The site on holo-[acyl-carrier-protein] synthase from Alphaproteobacteria poses a mixed chemical problem. Its helices and loops set charged side chains beside nonpolar ones, and any charge that a binder covers needs a partner to make up for the water it loses. The binder here is a nanobody (VHH). All structures and outcomes are computed predictions, and none has been tested by experiment.

Target sequence: MLIGVGNDIVDIRRIEAVLDRMGERFIERILRPGERAYCERRHDFAAAVARHYALKEAAVKALGTGFRYGVGWRDVGLARPAPGQAFSKPMLTFEGGARQRIEAMLRPGEEVVADWSMSDEPPYATAYVVLFATEAGREKGPRAHAIAPTSEGA

Starting nanobody: QVQLQESGGGLVQPGGSLRLSCAASGFTLNFYQMSWVRQAPGEGREWVSDIGPGDRGTFYADSVKGRFTIARDNVKNTLYLLMDSLKSDDTAVYYCARHSAAYRGNSLDAYDHWGQGTQVTVSS

Predicted structure:
């Protein structure tokens, strides 16, 4: 069952203006350590930050919360697949207030599945997130995980 | 306010060396691709060298490879161009420029902030 869909479009120049004004404080506010490490490996750091910013906005739009009801920027984000998994796509995971909101939305015997995509076409970055409920214990593809694992993916 | 200020230009004999500095303020230098661009009298601007954000690497125009080195000091928030084996063809105003991640490639439109320039003159 579809729970929600979200998208967001971000002007990379706006992200640059915030990076210039806030520096490290902006990065620490919005990115998990693993997401930051990934962005630091990109040749267009500010564009990578903008894509992750758009993804987090899209995720909280799909939840229907925004960054309200205890949902913080670092509660939603990308994590690496567990070691030994065959696919390379980072998993979108939900922690803290976002996880609590998802658990409150589920019916008995349900779990949430999330999928995502991001792209940029300068000067814009964009992301999409789809959330849906499925029966607990149904095998899911390794690229999607609604409840955060303990490890972070790339 | 984002600012770039070049220094270290001057008059030098052929075969000589100079170090140009570009002091950056109002932003974190390491978050951006930074470039040196030069303009000889009566000519258009010519790309000289890039350094990527973080440790993404350095790139040079063919005319300066092996002679020039771009470097960054993140503690001082300062970009450098170390110029060795200078030739008369290197005579130009040298600009420090910031590349916006909101643009692709190295077109002049991709630079959102420029310094004032510093004159390098190689006397023949």
């Amino acid at each position: 069952m579809l729970i929600g869909v979200g998208n967001d479009i971000v002007d990379i120049r706006r992200i640059e203006a915030v990076l210039d004004r806030m520096g490290e404080r902006f990065i620490e506010r919005i990115l998990r350590p693993g997401e930051r490490a990934y962005c630091e490996r990109r040749h267009d750091f500010a564009a990578a930050v903008a894509r992750h910013y758009a993804l987090k906005e899209a995720a909280v739009k799909a939840l229907g919360t925004g960054f309200r009801y205890g949902v913080g920027w670092r509660d939603v984000g990308l994590a690496r697949p567990a070691p030994g998994q065959a696919f390379s796509k980072p998993m979108l995971t939900f922690e803290g207030g976002a996880r609590q909101r998802i658990e409150a939305m589920l019916r008995p015997g349900e779990e949430v599945v999330a999928d995502w995509s991001m792209s940029d076409e300068p000067p814009y970055a964009t992301a999409y997130v789809v959330l849906f409920a499925t029966e607990a214990g149904r095998e899911k593809g390794p690229r999607a995980h609604a409840i955060a694992p303990t490890s972070e993916g790339a | 306010q984002v600012q770039l200020q070049e220094s270290g230009g001057g008059l030098v004999q052929p075969g000589g060396s100079l170090r140009l500095s570009c002091a950056a303020s109002g932003f974190t230098l390491n978050f951006y691709q930074m470039s040196w661009v030069r303009q000889a009298p009566g000519e258009g601007r010519e790309w000289v060298s890039d350094i990527g954000p973080g440790d993404r690497g350095t790139f040079y125009a063919d005319s300066v490879k092996g002679r020039f080195t771009i470097a960054r000091d993140n503690v001082k928030n300062t970009l450098y161009l170390l110029m060795d084996s200078l030739k008369s063809d290197d005579t130009a105003v040298y600009y420090c420029a910031r590349h916006s991640a909101a643009y692709r490639g190295n077109s002049l439109d991709a630079y959102d902030h420029w310094g004032q320039g510093t004159q390098v003159t190689v006397s023949s």

Numbering runs sequentially along each chain and follows no antibody scheme. Each variant is made from the parent, the best design so far, and compared with it.

## Variant 1: positions 29 and 112

Leu29→Ser in CDR1 with Asp112→Pro in CDR3 gives a better predicted binder. Position 29 has no stable contact with the target before or after. Asp112 sits near the target's Glu16, placing two negative charges together, while the uncharged proline makes no lasting contact. Relief of that repulsion is a plausible reason for the gain, though neither replacement is tested alone. Both carry forward.

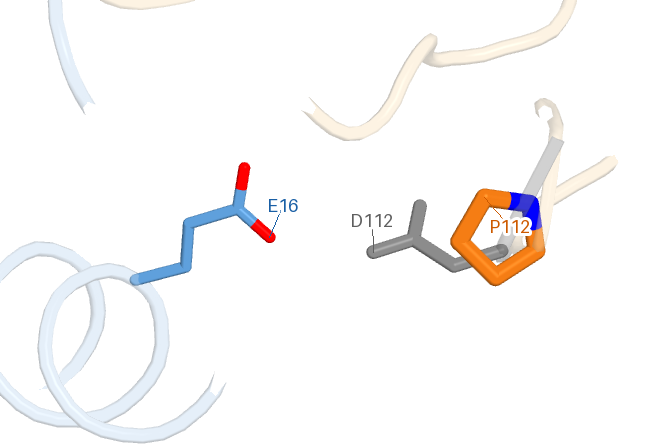
Asp112→Pro near the target's Glu16, with the old side chain in gray, the new one in orange and the target residue in blue. Dashes in these pictures mark polar contacts in a single prediction; the description keeps to bonds found in a majority of the models.

## Variant 2: positions 26 and 32

With Gly26→Tyr and Tyr32→Val, both in CDR1, the nanobody is far less likely to bind, by the model. In the parent, Gly26 only grazes the target's Asp20, while Tyr32 lies against target Glu16 and hydrogen-bonds to its backbone and to Asp20. The variant cannot be placed reliably. Valine lacks tyrosine's reach and hydroxyl, which may explain the loss, but new bulk at 26 could also contribute. The parent stays.

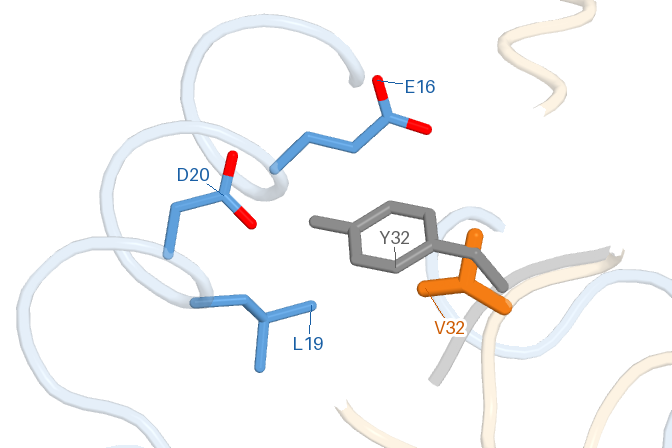
Tyr32→Val, overlaid on the parent's pose, with target Glu16, Leu19 and Asp20.

## Variant 3: positions 31 and 32

The CDR1 pair Phe31→Leu and Tyr32→Trp makes a poorer predicted binder. Phe31 covers a nonpolar patch formed by the target's Leu19, Gly23, Ile27 and Phe45. Leucine keeps only Phe45 of these and picks up Glu40. Tryptophan rests against target Glu16, Leu19 and Ala46 but makes neither of the tyrosine's hydrogen bonds.

Elsewhere, the binder's Phe27, Pro53 and Ala101 lose contact with target Asp20, Phe45 and Ala46, respectively. Asp20 instead meets the binder's Val2 and hydrogen-bonds to its His113. These new contacts apparently fail to repay the losses, and the pair is dropped.

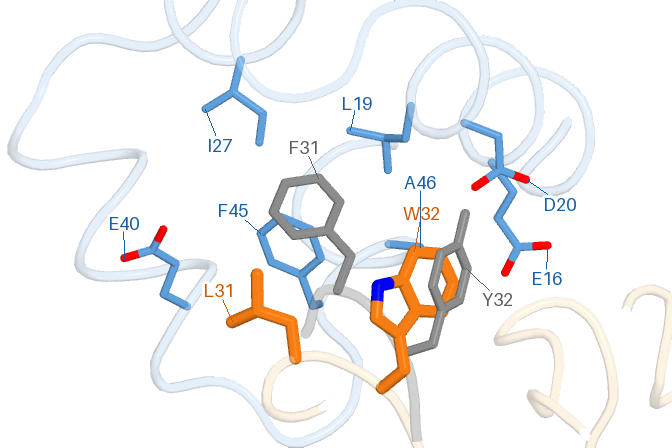
Phe31→Leu and Tyr32→Trp among target Glu16, Leu19, Asp20, Ile27, Glu40, Phe45 and Ala46.

## Variant 4: positions 31 and 101

Combining Phe31→Ile with Ala101→Met in CDR3 yields a much poorer predicted binder. Isoleucine retains the target's Leu19 and Phe45 but misses Gly23 and Ile27. Methionine keeps alanine's backbone hydrogen bond to target Glu16, while its packing moves from Ala46 and Ala47 to Asp44 and Ala46.

The pose shifts, and the binder's Pro53 leaves target His43 and Phe45, while its Arg56 loses a hydrogen bond to the backbone of target Arg41. A longer side chain at 101 may push the nanobody aside, or a smaller one at 31 may anchor it less well. Neither is kept.

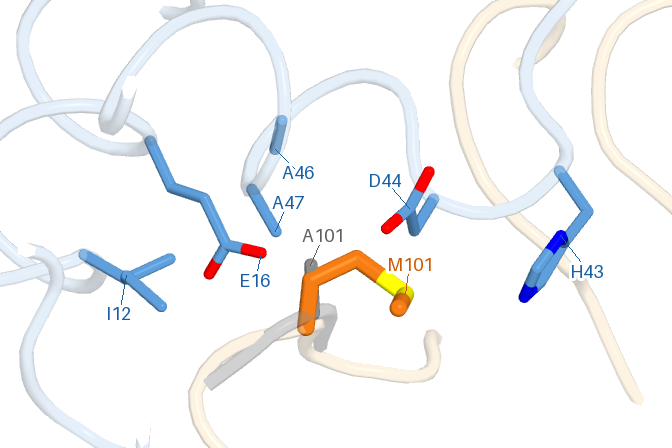
Ala101→Met with target Glu16, Asp44, Ala46 and Ala47.

## Variant 5: position 102

Ala102→Tyr, alone in CDR3, leaves the nanobody far less likely to bind, by the model. Alanine's methyl group nestles against the target's Ile12, Arg13 and Pro123. With tyrosine, no dependable binding arrangement emerges, which suggests that this space is too tight for a ring. The parent keeps its alanine.

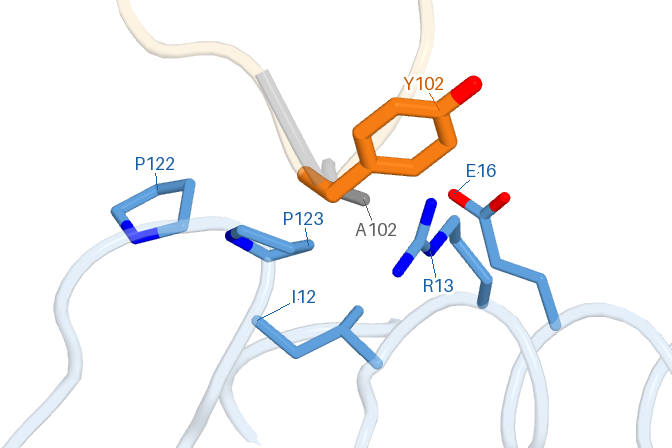
Ala102→Tyr beside target Ile12, Arg13, Pro122 and Pro123.

## Variant 6: positions 101 and 102

Ala101→Lys and Ala102→Leu together produce a far poorer predicted binder. In the parent, Ala101 fits against the target's Ala46 and Ala47 and bonds through its backbone to Glu16, while Ala102 meets target Ile12, Arg13 and Pro123. The variant's placement is too uncertain to assign contacts. This stretch of CDR3 probably needs small side chains to lie close to the helices, and both replacements are set aside.

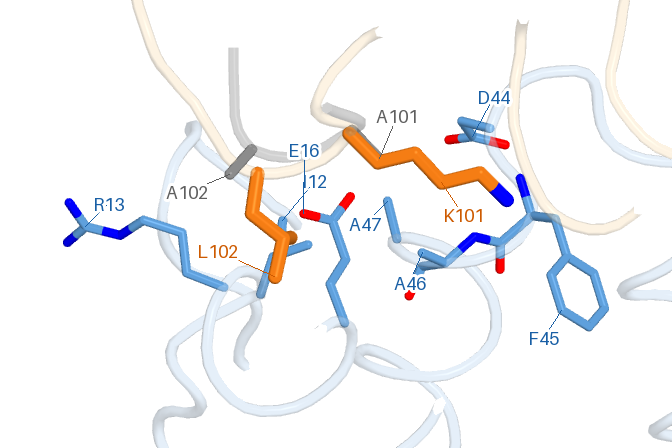
Ala101→Lys and Ala102→Leu, laid onto the parent's pose, with target Ile12, Arg13, Glu16, Ala46 and Ala47.

## Variant 7: positions 56 and 104

With Arg56→Gly in CDR2 and Arg104→Pro in CDR3, the nanobody is more likely to bind, by the model. Arg56 lies against the target's Arg41 and hydrogen-bonds to its backbone, whereas glycine holds no contact. Arg104 forms a salt bridge with target Glu121 and rests on Pro122, which the new proline only brushes. The binder's Ala101 also loses touch with target Ala46.

The contacts do not explain this gain. Removing a positive charge near Arg41 or stiffening CDR3 might help, but both ideas are conjecture. The two replacements pass into the parent.

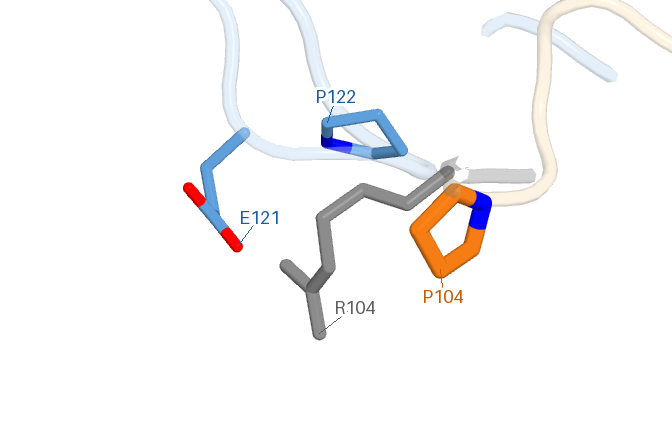
Arg104→Pro next to target Glu121 and Pro122.

## Variant 8: positions 27 and 98

Phe27→Gln in CDR1, paired with Arg98→Met in CDR3, makes a much poorer predicted binder. Both original residues engage the target's Asp20, Phe27 by packing and Arg98 through a salt bridge. The model finds no convincing pose for the variant. Neutral methionine cannot balance the carboxylate, a likely cost that cannot be separated from the loss of the ring. The parent is unchanged.

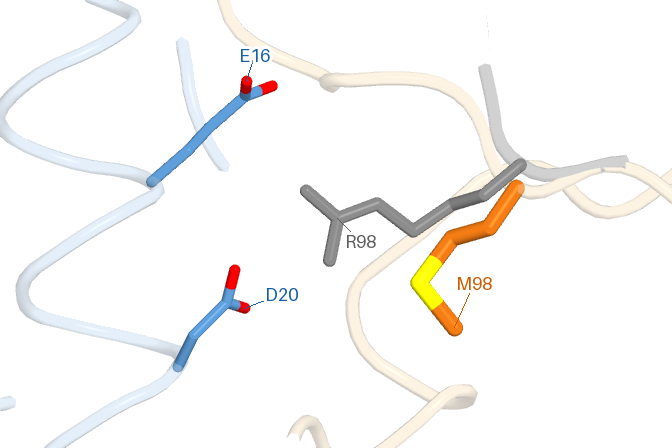
Arg98→Met, superimposed on the parent's pose, with target Glu16 and Asp20.

## Variant 9: position 102 again

Ala102→Tyr, now on the parent carrying Gly56 and Pro104, is once more a far poorer predicted binder. Alanine still sits against target Ile12, Arg13 and Pro123, and the tyrosine variant again has no reliable placement. The nearby proline in CDR3 does not seem to open room for a ring, so alanine stays.

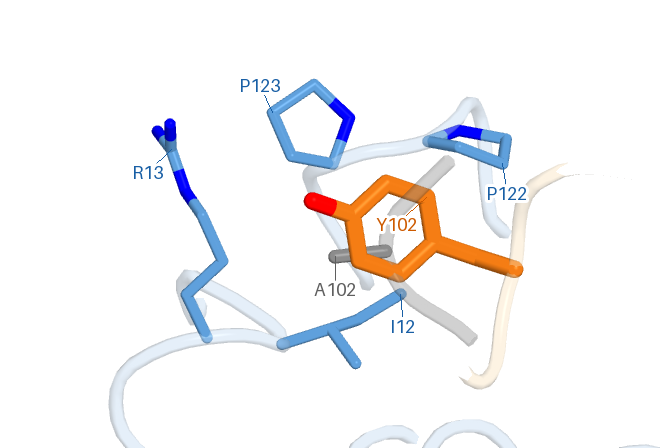
Ala102→Tyr, overlaid on the parent's pose, with target Ile12, Arg13, Pro122 and Pro123.

## Variant 10: positions 31 and 32

Phe31→Val with Tyr32→Leu makes binding far less likely, by the model. The parent's two rings span the target's nonpolar patch around Leu19 and its acidic pair, Glu16 and Asp20. No trustworthy pose is found for the variant. Hydrophobic character alone appears insufficient here, since valine offers less surface than phenylalanine and leucine's side chain cannot form hydrogen bonds. Both rings remain in the parent.

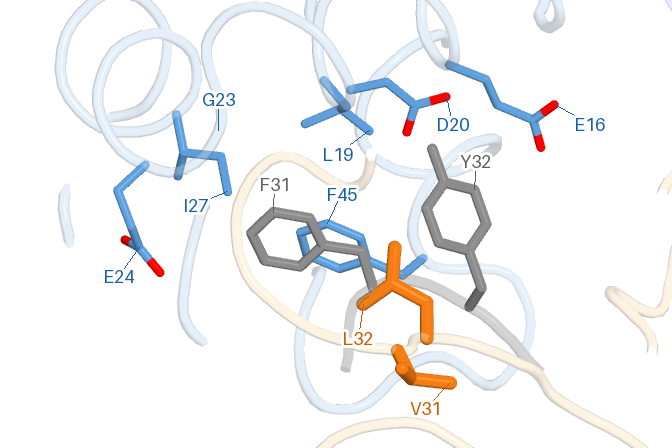
Phe31→Val and Tyr32→Leu, laid onto the parent's pose, with target Glu16, Leu19, Asp20, Gly23, Ile27 and Phe45.

## Variant 11: position 54

The single CDR2 replacement Gly54→Phe yields a better predicted binder. Glycine has no persistent contact, while phenylalanine lies against the target's Glu40 and Phe45. The binder's Phe31 and Pro53 already touch Phe45, so the ring probably helps by extending this cluster and burying more nonpolar surface. Phe54 carries forward.

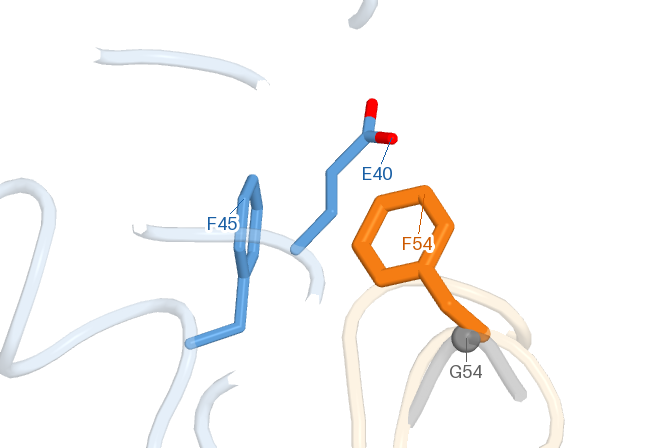
Gly54→Phe beside target Glu40 and Phe45.

## Variant 12: positions 31 and 53

After Phe31→Arg in CDR1 and Pro53→Met in CDR2, the model rates the nanobody far less likely to bind. In the parent, Phe31 covers the target's nonpolar patch and Pro53 meets target His43 and Phe45. The variant's contacts are unknown because its pose is uncertain. Burying a charge on that patch would be costly, and losing proline may loosen CDR2, so either could be responsible. Neither is retained.

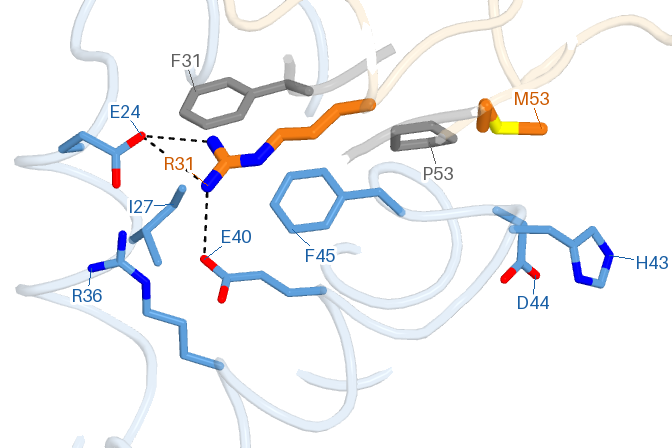
Phe31→Arg and Pro53→Met with target Ile27, Glu40, His43 and Phe45.

## Variant 13: positions 53 and 54

Pro53→Asp and Phe54→Asn give a much poorer predicted binder. These CDR2 neighbors share the target's Phe45, with Pro53 also touching His43 and Phe54 touching Glu40. The variant does not settle into a credible pose. Its polar side chains presumably give up water less readily and suit the aromatic surface poorly. The parent stands.

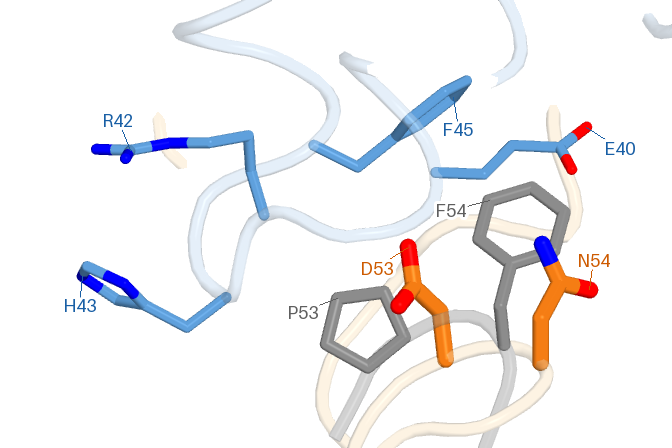
Pro53→Asp and Phe54→Asn, superimposed on the parent's pose, with target Glu40, Arg42, His43 and Phe45.

## Variant 14: position 102

With Ala102→Lys, the nanobody is far less likely to bind, by the model. Alanine's contacts with target Ile12, Arg13 and Pro123 disappear, and lysine only skims Pro122. The binder's neighboring Ala101 also comes away from target Ala47. Charge repulsion from Arg13 may contribute, but excess size is the explanation that also fits the tyrosine and leucine variants. Alanine is kept.

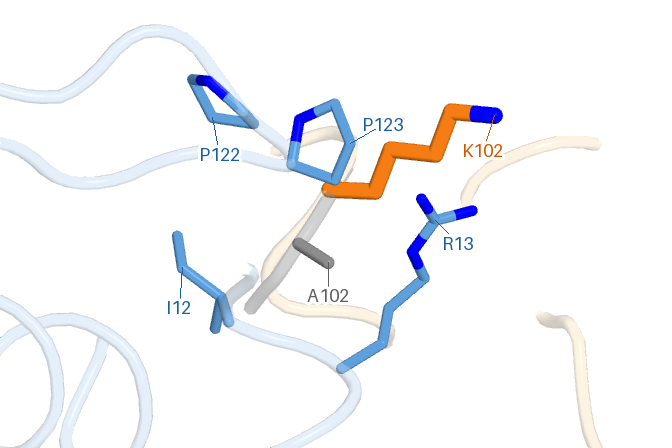
Ala102→Lys near target Ile12, Arg13, Pro122 and Pro123.

## Variant 15: positions 32 and 98

Tyr32→Ser together with Arg98→Ser results in a far poorer predicted binder. The parent's Tyr32 and Arg98 converge on target Asp20, one with a hydrogen bond and the other with a salt bridge, and Tyr32 also holds target Glu16. The variant cannot be positioned with confidence. Serine is polar but uncharged, and probably too short to reach these partners. The pair is not carried forward.

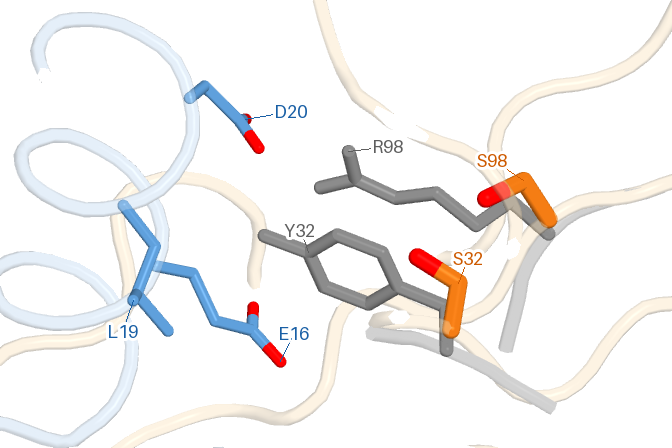
Tyr32→Ser and Arg98→Ser, overlaid on the parent's pose, with target Glu16, Leu19 and Asp20.

## The resulting design

The best design is variant 11, which carries Leu29→Ser, Gly54→Phe, Arg56→Gly, Arg104→Pro and Asp112→Pro. It is a far better predicted binder than the starting nanobody, and its interface is modelled with confidence.

Final nanobody: QVQLQESGGGLVQPGGSLRLSCAASGFTSNFYQMSWVRQAPGEGREWVSDIGPFDGGTFYADSVKGRFTIARDNVKNTLYLLMDSLKSDDTAVYYCARHSAAYPGNSLDAYPHWGQGTQVTVSS

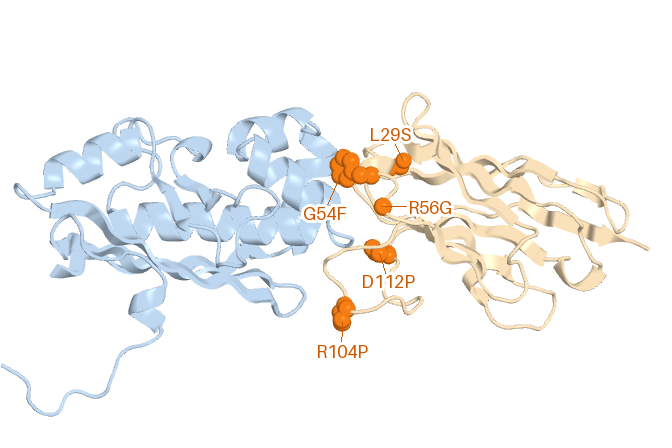
The whole final complex, with the target in pale blue, the binder in pale orange and the side chains that differ from the start as orange spheres.

## What this target wants

The predictions favor polar partners for the target's Glu16 and Asp20. The binder's Tyr32 hydrogen-bonds to both residues, Arg98 pairs with Asp20 while Phe27 rests against it, and Ser100 and the backbone of Ala101 bond to Glu16. Around the target's Phe45 they favor nonpolar rings, supplied by the binder's Phe31, Pro53 and Phe54. At binder positions 101 and 102 they favor side chains as small as alanine, with Pro104 lying against target Pro122 in the final complex.

The model disfavors bulk at 101 and 102, smaller or charged residues at 31, polar ones at 53 and 54, and replacements that remove the polar bonds of 32 and 98. An acidic side chain near target Glu16 is probably also best avoided. Only the preferences for Ala102 and for phenylalanine over glycine at 54 rest on single replacements, and the others are inferred from pairs and modelled contacts.